# Reshaping a nanobody interface against quinol monooxygenase

The target is quinol monooxygenase: MSDSEYALLARFEANEGKEEALAGFLTDALSMAREEPGMTTWFALRFDESSFGIFDTFPDQAGRQAHLEGEIAAALMADEDDLLDGEPTIEEVDVLAAMHSG

The starting nanobody is: EVQLLESGGGLVQPGGSLRLSCAASGFSFRVFAMSWVRQAPGKGPEWVSGIGFYKGRTYYADSVKGRFTISRDNSKNTLYLQMNSLRAEDTAVYYCARMRGVNDPNDYQYRGQGTLVTVSS

Backbone model:
């Protein structure tokens, strides 16, 4: 899938008592994700009560870089409501194989 | 390709100061944690200082607290280390490193070629 060769995996923890607020923030970010050019898929993830992530794919490095400079990243890093417990991690990921049934 | 290029090393007397720079390219600098790691002659690598990308937090090894200051300028893709009150034991090759996170000083993803700092009377 040439339109999903590049990915990002971001992982972060919610502050105590902010778990549902963070889940809400990520759910609401979908509207920004729909409007972002150069991104082919975007997933907001919840691993457990307090552990969350974002996984997204791009057809090229320019789209991936633009996402890191974009509104979703800016909002998360500003963290105005103090939702995050500590520093997020961000990994640049090469996609070895992908499939979409649609 | 990720590149990290350190500069600013040199010979300095004890009590002196130096400012190291690390020019970064090939990645979105502003969203990665960065650190300085040093290696003295005949010794293993030693983490010196780290700086996150979230809320500007900084971290220091006990041996350098109060003397060294880490900073970054995201508009210039540059990491800095201001070293004051230098001591002979600070003599080392200093490396700029891109970290996976600030919580594990040994978990770096990329490291530069280093710049030599010699503190000698």
């Amino acid at each position: 899938m040439s339109d999903s060769e590049y990915a990002l995996l971001a992982r972060f923890e919610a502050n105590e008592g902010k778990e549902e607020a963070l889940a809400g923030f990520l759910t609401d970010a979908l509207s920004m994700a729909r409007e972002e050019p150069g991104m082919t898929t975007w997933f907001a993830l919840r691993f457990d009560e307090s552990s969350f992530g974002i996984f997204d794919t791009f057809p090229d490095q320019a789209g991936r870089q633009a996402h890191l400079e974009g509104e979703i990243a800016a909002a998360l890093m500003a963290d105005e409501d103090d939702l995050l417990d500590g520093e997020p991690t961000i990994e640049e990921v090469d996609v070895l194989a992908a499939m979409h049934s649609g | 390709e990720v590149q990290l290029l350190e500069s600013g090393g040199g010979l300095v007397q004890p009590g002196g100061s130096l400012r190291l720079s690390c020019a970064a390219s090939g990645f979105s600098f502003r969203v990665f944690a960065m650190s300085w790691v040093r290696q003295a002659p005949g010794k293993g690598p030693e983490w010196v200082s780290g700086i996150g990308f979230y809320k500007g937090r900084t971290y220091y090894a006990d041996s350098v607290k109060g003397r060294f200051t880490i900073s970054r300028d995201n508009s210039k893709n540059t990491l800095y280390l201001q070293m004051n009150s230098l001591r002979a034991e600070d003599t080392a090759v200093y490396y700029c490193a891109r970290m996976r996170g600030v919580n594990d000083p040994n978990d770096y993803q990329y490291r530069g070629q280093g710049t030599l700092v010699t503190v000698s009377s």

All structures and effects described here are computational predictions of the binding interface, with nothing measured.

## The CDR loops and the rim of the site

The first design makes the substitution G101R in the binder's CDR3 (numbering runs sequentially along each chain), where glycine has no stable contact with the target. Predicted binding moves upward, and this design becomes the baseline for comparison. The arginine only grazes target T89, so the benefit may come from making the loop less flexible.

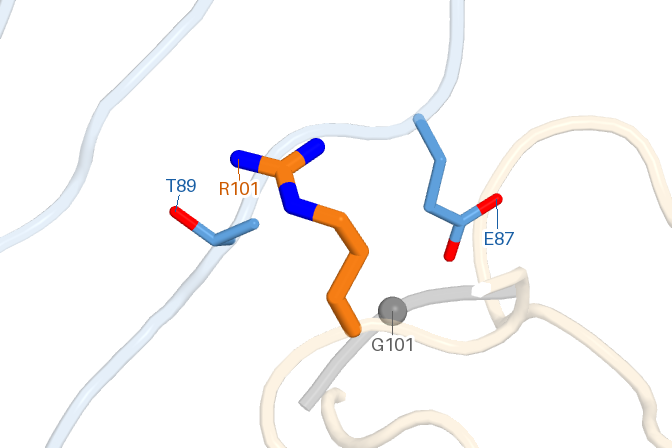
G101R near target E87 and T89, with the old residue in gray, the new one in orange and the target's residues in blue. Each close-up shows one of several predicted models, with close polar atoms joined by dashes; the discussion ignores those that don't recur across predictions.

In CDR2, K55W replaces a lysine that forms a salt bridge with target D82. The computed result is far weaker binding, so K55 stays. No reliable bound position emerges. In this arrangement of the loop, the charge pair may be needed, or the large indole may lack room.

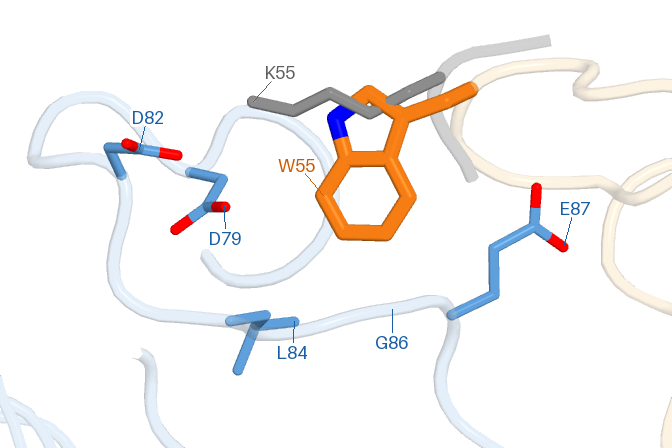
K55W with target D79, D82, L84, G86 and E87.

S28R alters a CDR1 serine that rests against target L68 and hydrogen bonds to target E69. Introduced into the baseline, it produces a predicted loss in binding and is dropped. The binder cannot be placed with confidence, suggesting that a small hydroxyl suits this spot better than a long cation, even beside an acid.

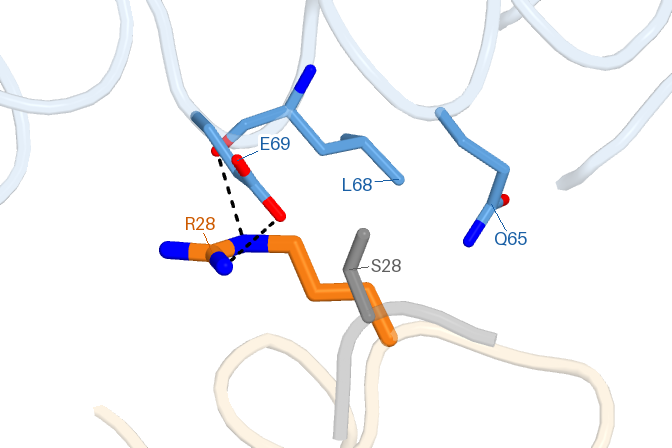
S28R with target Q65, L68 and E69.

G26Q adds a side chain to a CDR1 position with no persistent target contact. It leaves the modelled hold about as it was, and the baseline stands. The glutamine finds no partner either.

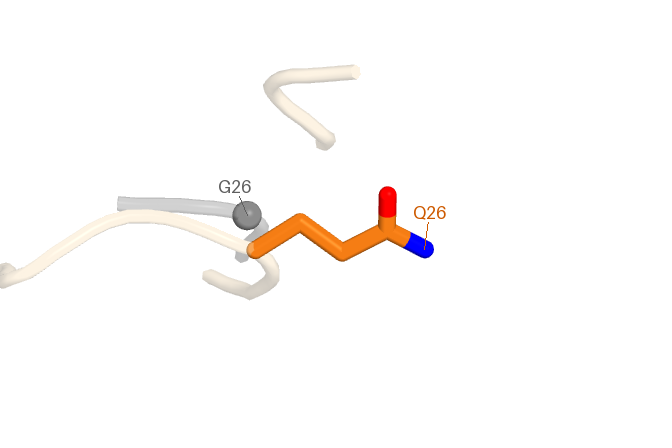
G26Q, with no target residue close enough to draw.

R101N exchanges the CDR3 arginine that grazes target T89 for a shorter, neutral amide. The predicted interface is likely about as good as the baseline's, and R101 is retained. Asparagine makes no lasting contact, which suggests that positive charge is not what matters here.

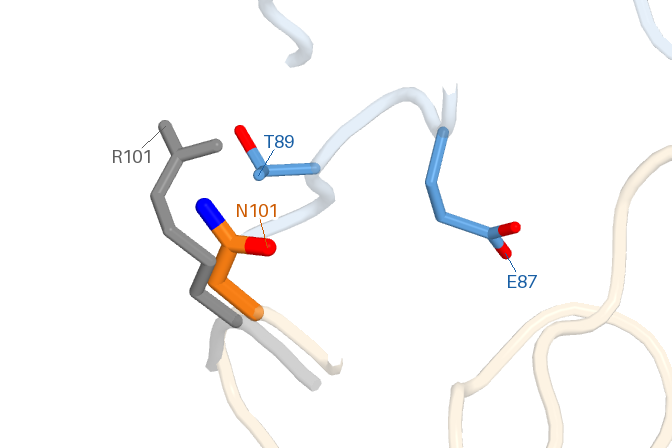
R101N with target E87 and T89.

G26E puts an acid in place of the same unengaged CDR1 glycine. Predicted binding shows no clear movement, so G26 remains. Like glutamine, glutamate does not settle against the target.

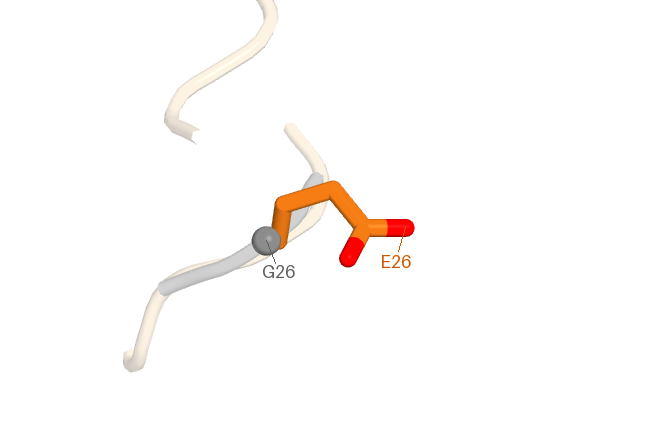
G26E, with no target residue within drawing range.

## CDR2 and the target's hydrophobic patch

The next design combines R30E and Y54K. In CDR1, R30 only brushes target L68 and E69. In CDR2, Y54 lies against target D79, L84, G86, E87 and P88, hydrogen bonding to D79 and, through its backbone, to E87. Binding is computed to be far weaker, and both substitutions are discarded. The complex has no dependable pose. Losing the well-embedded ring is the likelier cause, though a new acid near target E69 could contribute.

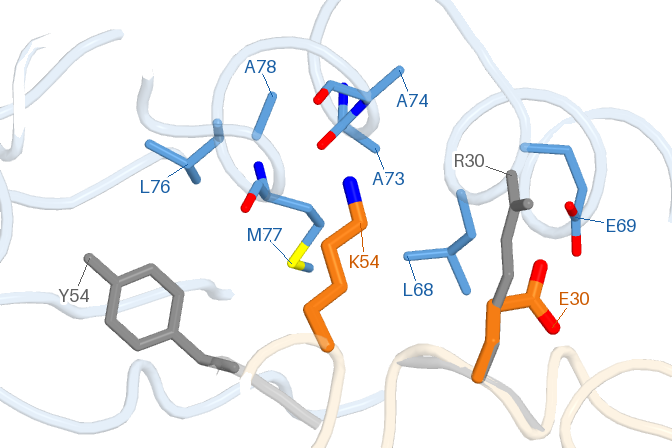
Y54K and R30E laid onto the baseline's pose, with target residues including L68, E69, A73 and M77.

Y54F removes just the tyrosine's hydroxyl, its means of hydrogen bonding to target D79. It produces no net change in predicted binding, and Y54 stays. Phenylalanine keeps the packing and the backbone bond and adds target M77, while binder K55 gains a salt bridge to target D79 and CDR1 picks up some packing. The ring appears to matter more than its hydroxyl.

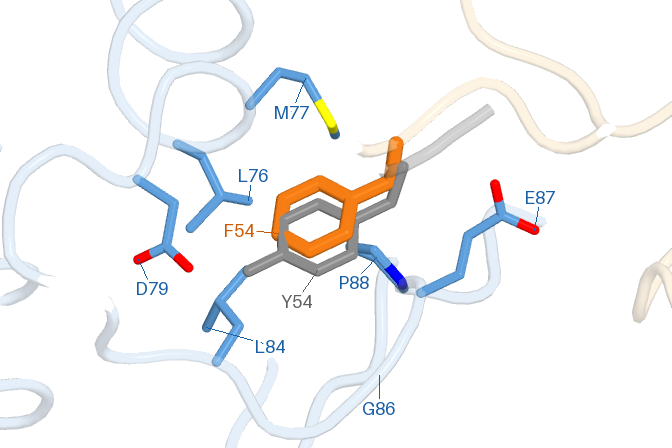
Y54F with target L76, M77, D79, L84, G86, E87 and P88.

V31M and R100L come together. V31 in CDR1 sits against target L68 and M77, while R100 in CDR3 forms a salt bridge with target E91. The pair leaves the modelled hold tighter and becomes the baseline. M31 also reaches target I90, and L100 trades the salt bridge for packing against target T89 and E91. Binder F32 now meets target L68, while binder F53 loses its packing against target E87. Broader nonpolar contact plausibly helps, but neither substitution can be credited alone.

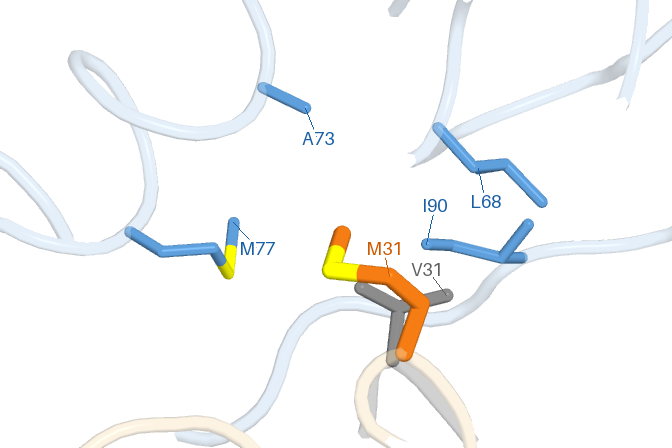
V31M with target L68, A73, M77 and I90.

G52D and F53M change neighbors in CDR2. G52 lies just within reach of target E87, while F53 covers target M77, P88 and I90 and bonds to E87 through its backbone. The predicted interface is likely far worse than the baseline's, and the pair is dropped. D52 puts a negative charge beside target E87, binder positions 53 and 54 lose their backbone bonds to that glutamate, and binder F32 leaves target E92. Repulsion is a reasonable explanation, although the methionine may share the blame.

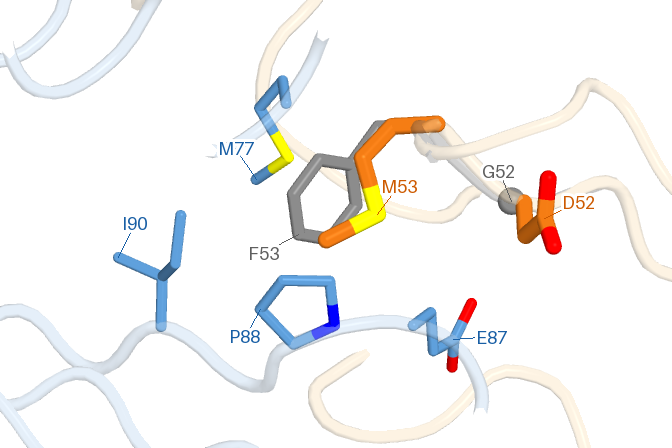
F53M and G52D with target M77, E87, P88 and I90.

M31A and F53G trim two side chains that share target M77 and I90, with M31 also touching target L68 and F53 touching target P88. Predicted binding goes up, and both enter the baseline. A31 keeps only target L68, and G53 just skims target M77, E80 and E87. Binder Y54 leaves target D79 and L84 to lie against A73 and hydrogen bond to the backbone of L68, while binder R30 settles against target E69. Removing bulk seems to let the tyrosine move into the vacated space.

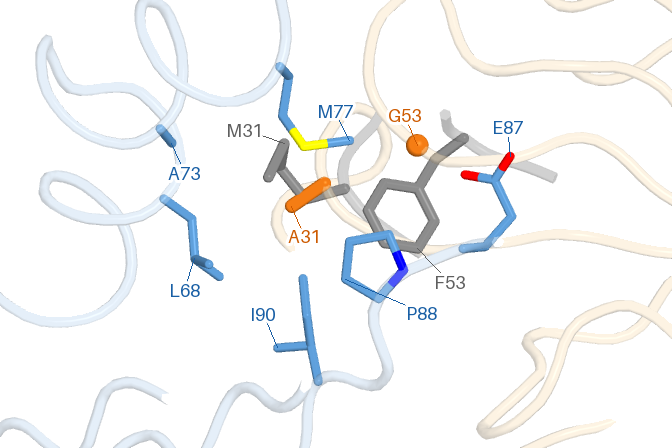
F53G and M31A with target L68, A73, M77, E87, P88 and I90.

## The CDR1 edge and the target's strand

G26H changes a glycine that now lightly touches target Q61 and Q65. Computed binding is essentially unaltered, so G26 is kept. Histidine makes no stable contact, like the other side chains tried here.

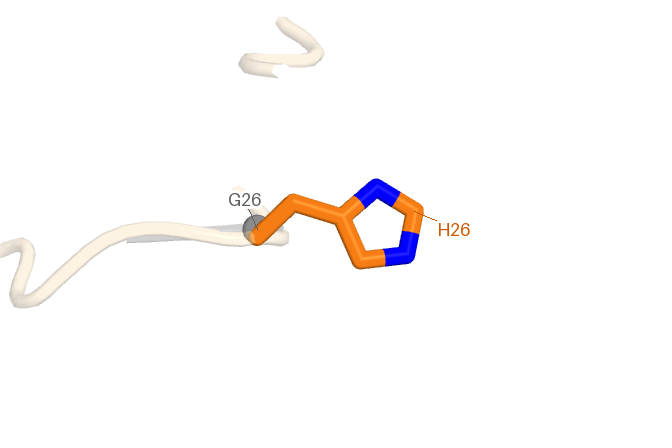
G26H, with no target residue near enough to show.

R101G restores the starting glycine, removing a glancing contact with target T89. Introduced into the baseline, it produces a predicted loss in binding, so R101 stays. Glycine has no lasting contact, although binder R57 gains packing against target E87. Since asparagine earlier matched arginine, the cost may lie in glycine's flexibility.

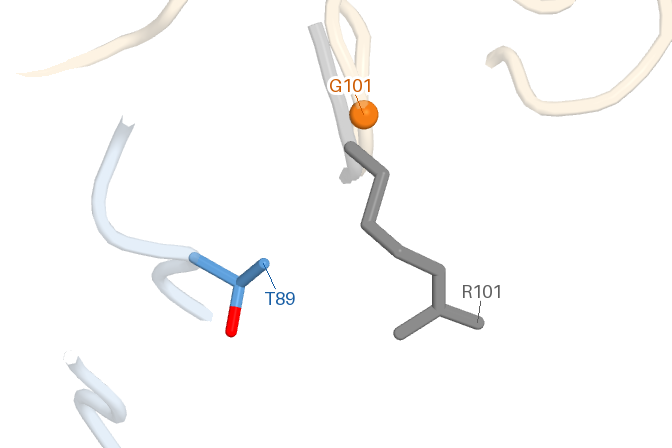
R101G with target T89.

V102H replaces a CDR3 valine that leans on target E87. It leaves the predicted hold looser and is not kept. Histidine scarcely reaches that glutamate, and binder R57 loses its salt bridge to it. The compact valine may help organize the contacts around this acid.

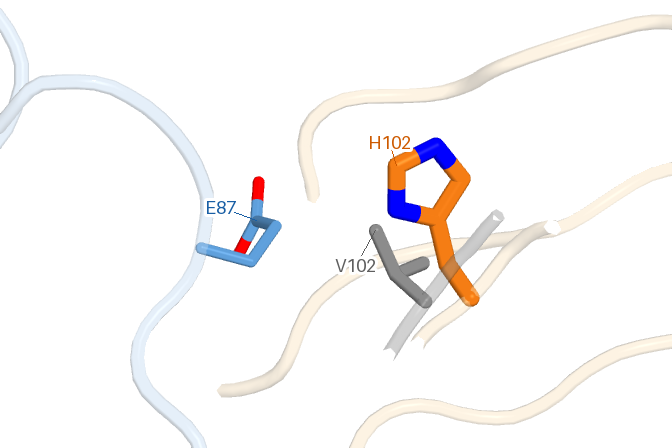
V102H with target E87.

G52Y is paired with Q109K. G52 skims target E87, and Q109 in CDR3 hydrogen bonds to the backbone of target I90. The modelled interface is likely worse than the baseline's, so neither is adopted. Y52 presses against target E87, but K109 has no stable partner, and binder R57 loses its links to target E80 and G86. New hydrogen bonds from binder G26 and K55 apparently fail to compensate. Either substitution could be responsible.

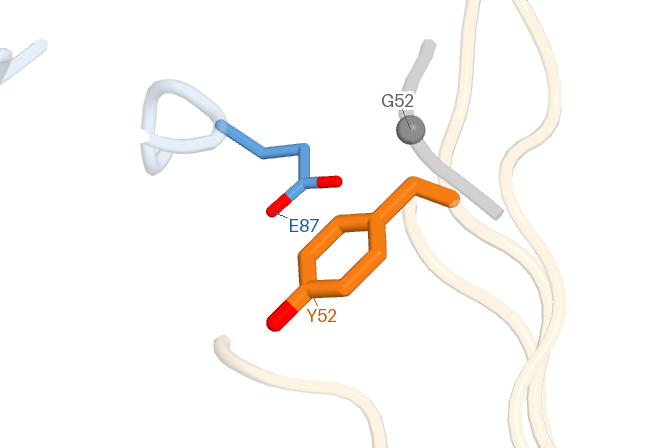
G52Y with target E87.

L100Y enlarges the CDR3 leucine lying across target T89 and E91. Predicted binding moves downward, and L100 remains. Tyrosine touches the same two residues, and binder R101 even gains packing against target T89, so the contacts do not explain the loss.

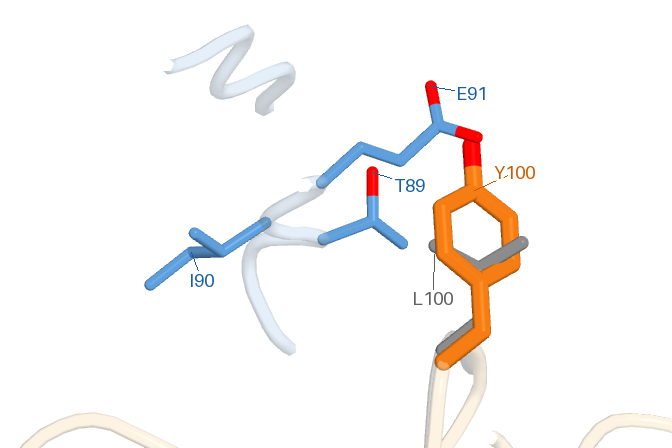
L100Y with target T89, I90 and E91.

R98H replaces the CDR3 arginine that forms a salt bridge with target E92. The computed result is far weaker binding, and R98 stays. H98 instead hydrogen bonds to the backbone of target I90, which binder Q109 gives up, and binder Y54 and V102 lose some packing. Binder Q109 and Y110 gain hydrogen bonds to target E92, but these neutral partners seem a poor replacement for the charge pair.

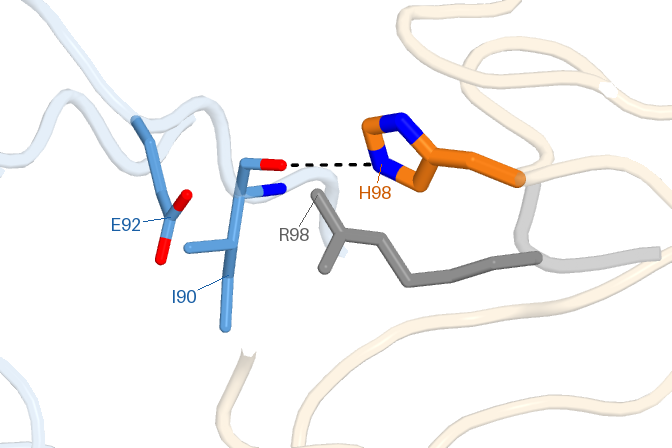
R98H with target I90 and E92.

## The target's helices and acidic loop

A31L enlarges the CDR1 alanine resting on target L68. Placed in the baseline, it produces a large predicted loss in binding and is rejected. No trustworthy pose results. Valine and methionine both fitted here while F53 was present, so a likely reason is that leucine crowds the repositioned Y54.

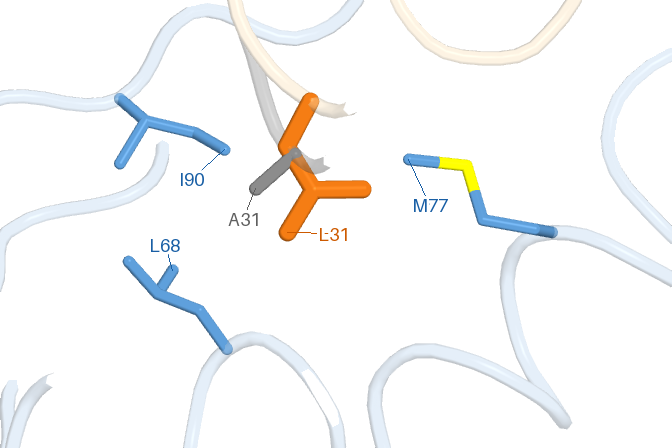
A31L with target L68, M77 and I90.

K55W is tried again, on a baseline where K55 has no stable target contact. It leaves the modelled hold tighter and is carried forward. The tryptophan lies against target M77, E80, L84, G86 and E87, hydrogen bonds to the backbone of M77, and bonds to E87 through its own backbone. Binder G53 and G26 gain backbone bonds to target E87 and Q65, respectively, while binder R57 and Y59 lose polar contacts around target E87. The indole probably fills the surface that Y54 has left, which would explain why it fared so poorly when Y54 was still there and K55 had a salt bridge to lose.

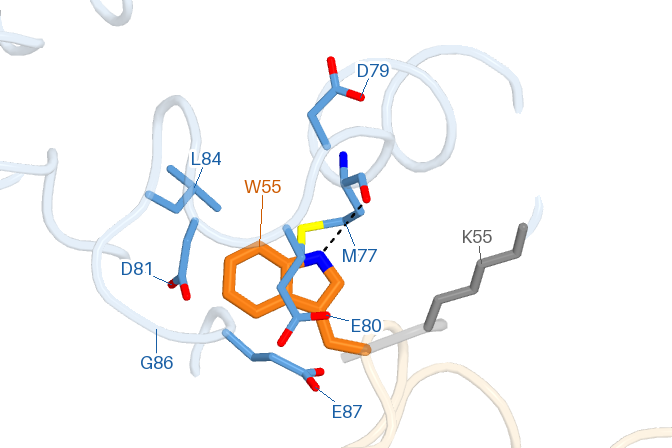
K55W with target M77, D79, E80, D81, L84, G86 and E87.

## The whole interface

The best design carries V31A, F53G, K55W, R100L and G101R, and is predicted to bind far better than the start: EVQLLESGGGLVQPGGSLRLSCAASGFSFRAFAMSWVRQAPGKGPEWVSGIGGYWGRTYYADSVKGRFTISRDNSKNTLYLQMNSLRAEDTAVYYCARMLRVNDPNDYQYRGQGTLVTVSS

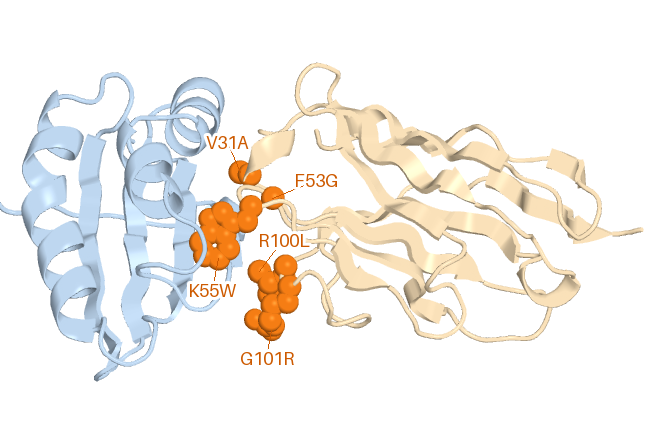
The final complex, with the target in pale blue, the binder in pale orange and the side chains that differ from the start as orange spheres.

The predictions favor a binder with aromatic rings at CDR2 positions 54 and 55, one against target A73 and M77 and the other against the target loop around L84. That arrangement appears to depend on small residues at binder positions 31 and 53, which were trimmed only as a pair. The CDR2 backbone supplies hydrogen bonds to target E87, and binder R57 pairs with target E80 and D81.

Along the target's strand, the predictions favor arginine at binder position 98 to meet target E92, leucine over tyrosine at 100, arginine or asparagine over glycine at 101, and valine over histidine at 102. Binder Q109 adds a bond to the strand's backbone, though its contribution is never isolated. In CDR1, a small polar serine suits position 28, while none of the side chains tried at 26 makes a clear difference.

The models disfavor long or bulky side chains at binder position 28 and, once Y54 has moved, at 31. Designs that enlarge G52 or put lysine in place of the ring at 54 also fare worse, though each carries a second substitution. Above all, the predictions favor choosing positions 31, 53, 54 and 55 together, because their side chains appear to compete for the same stretch of target surface.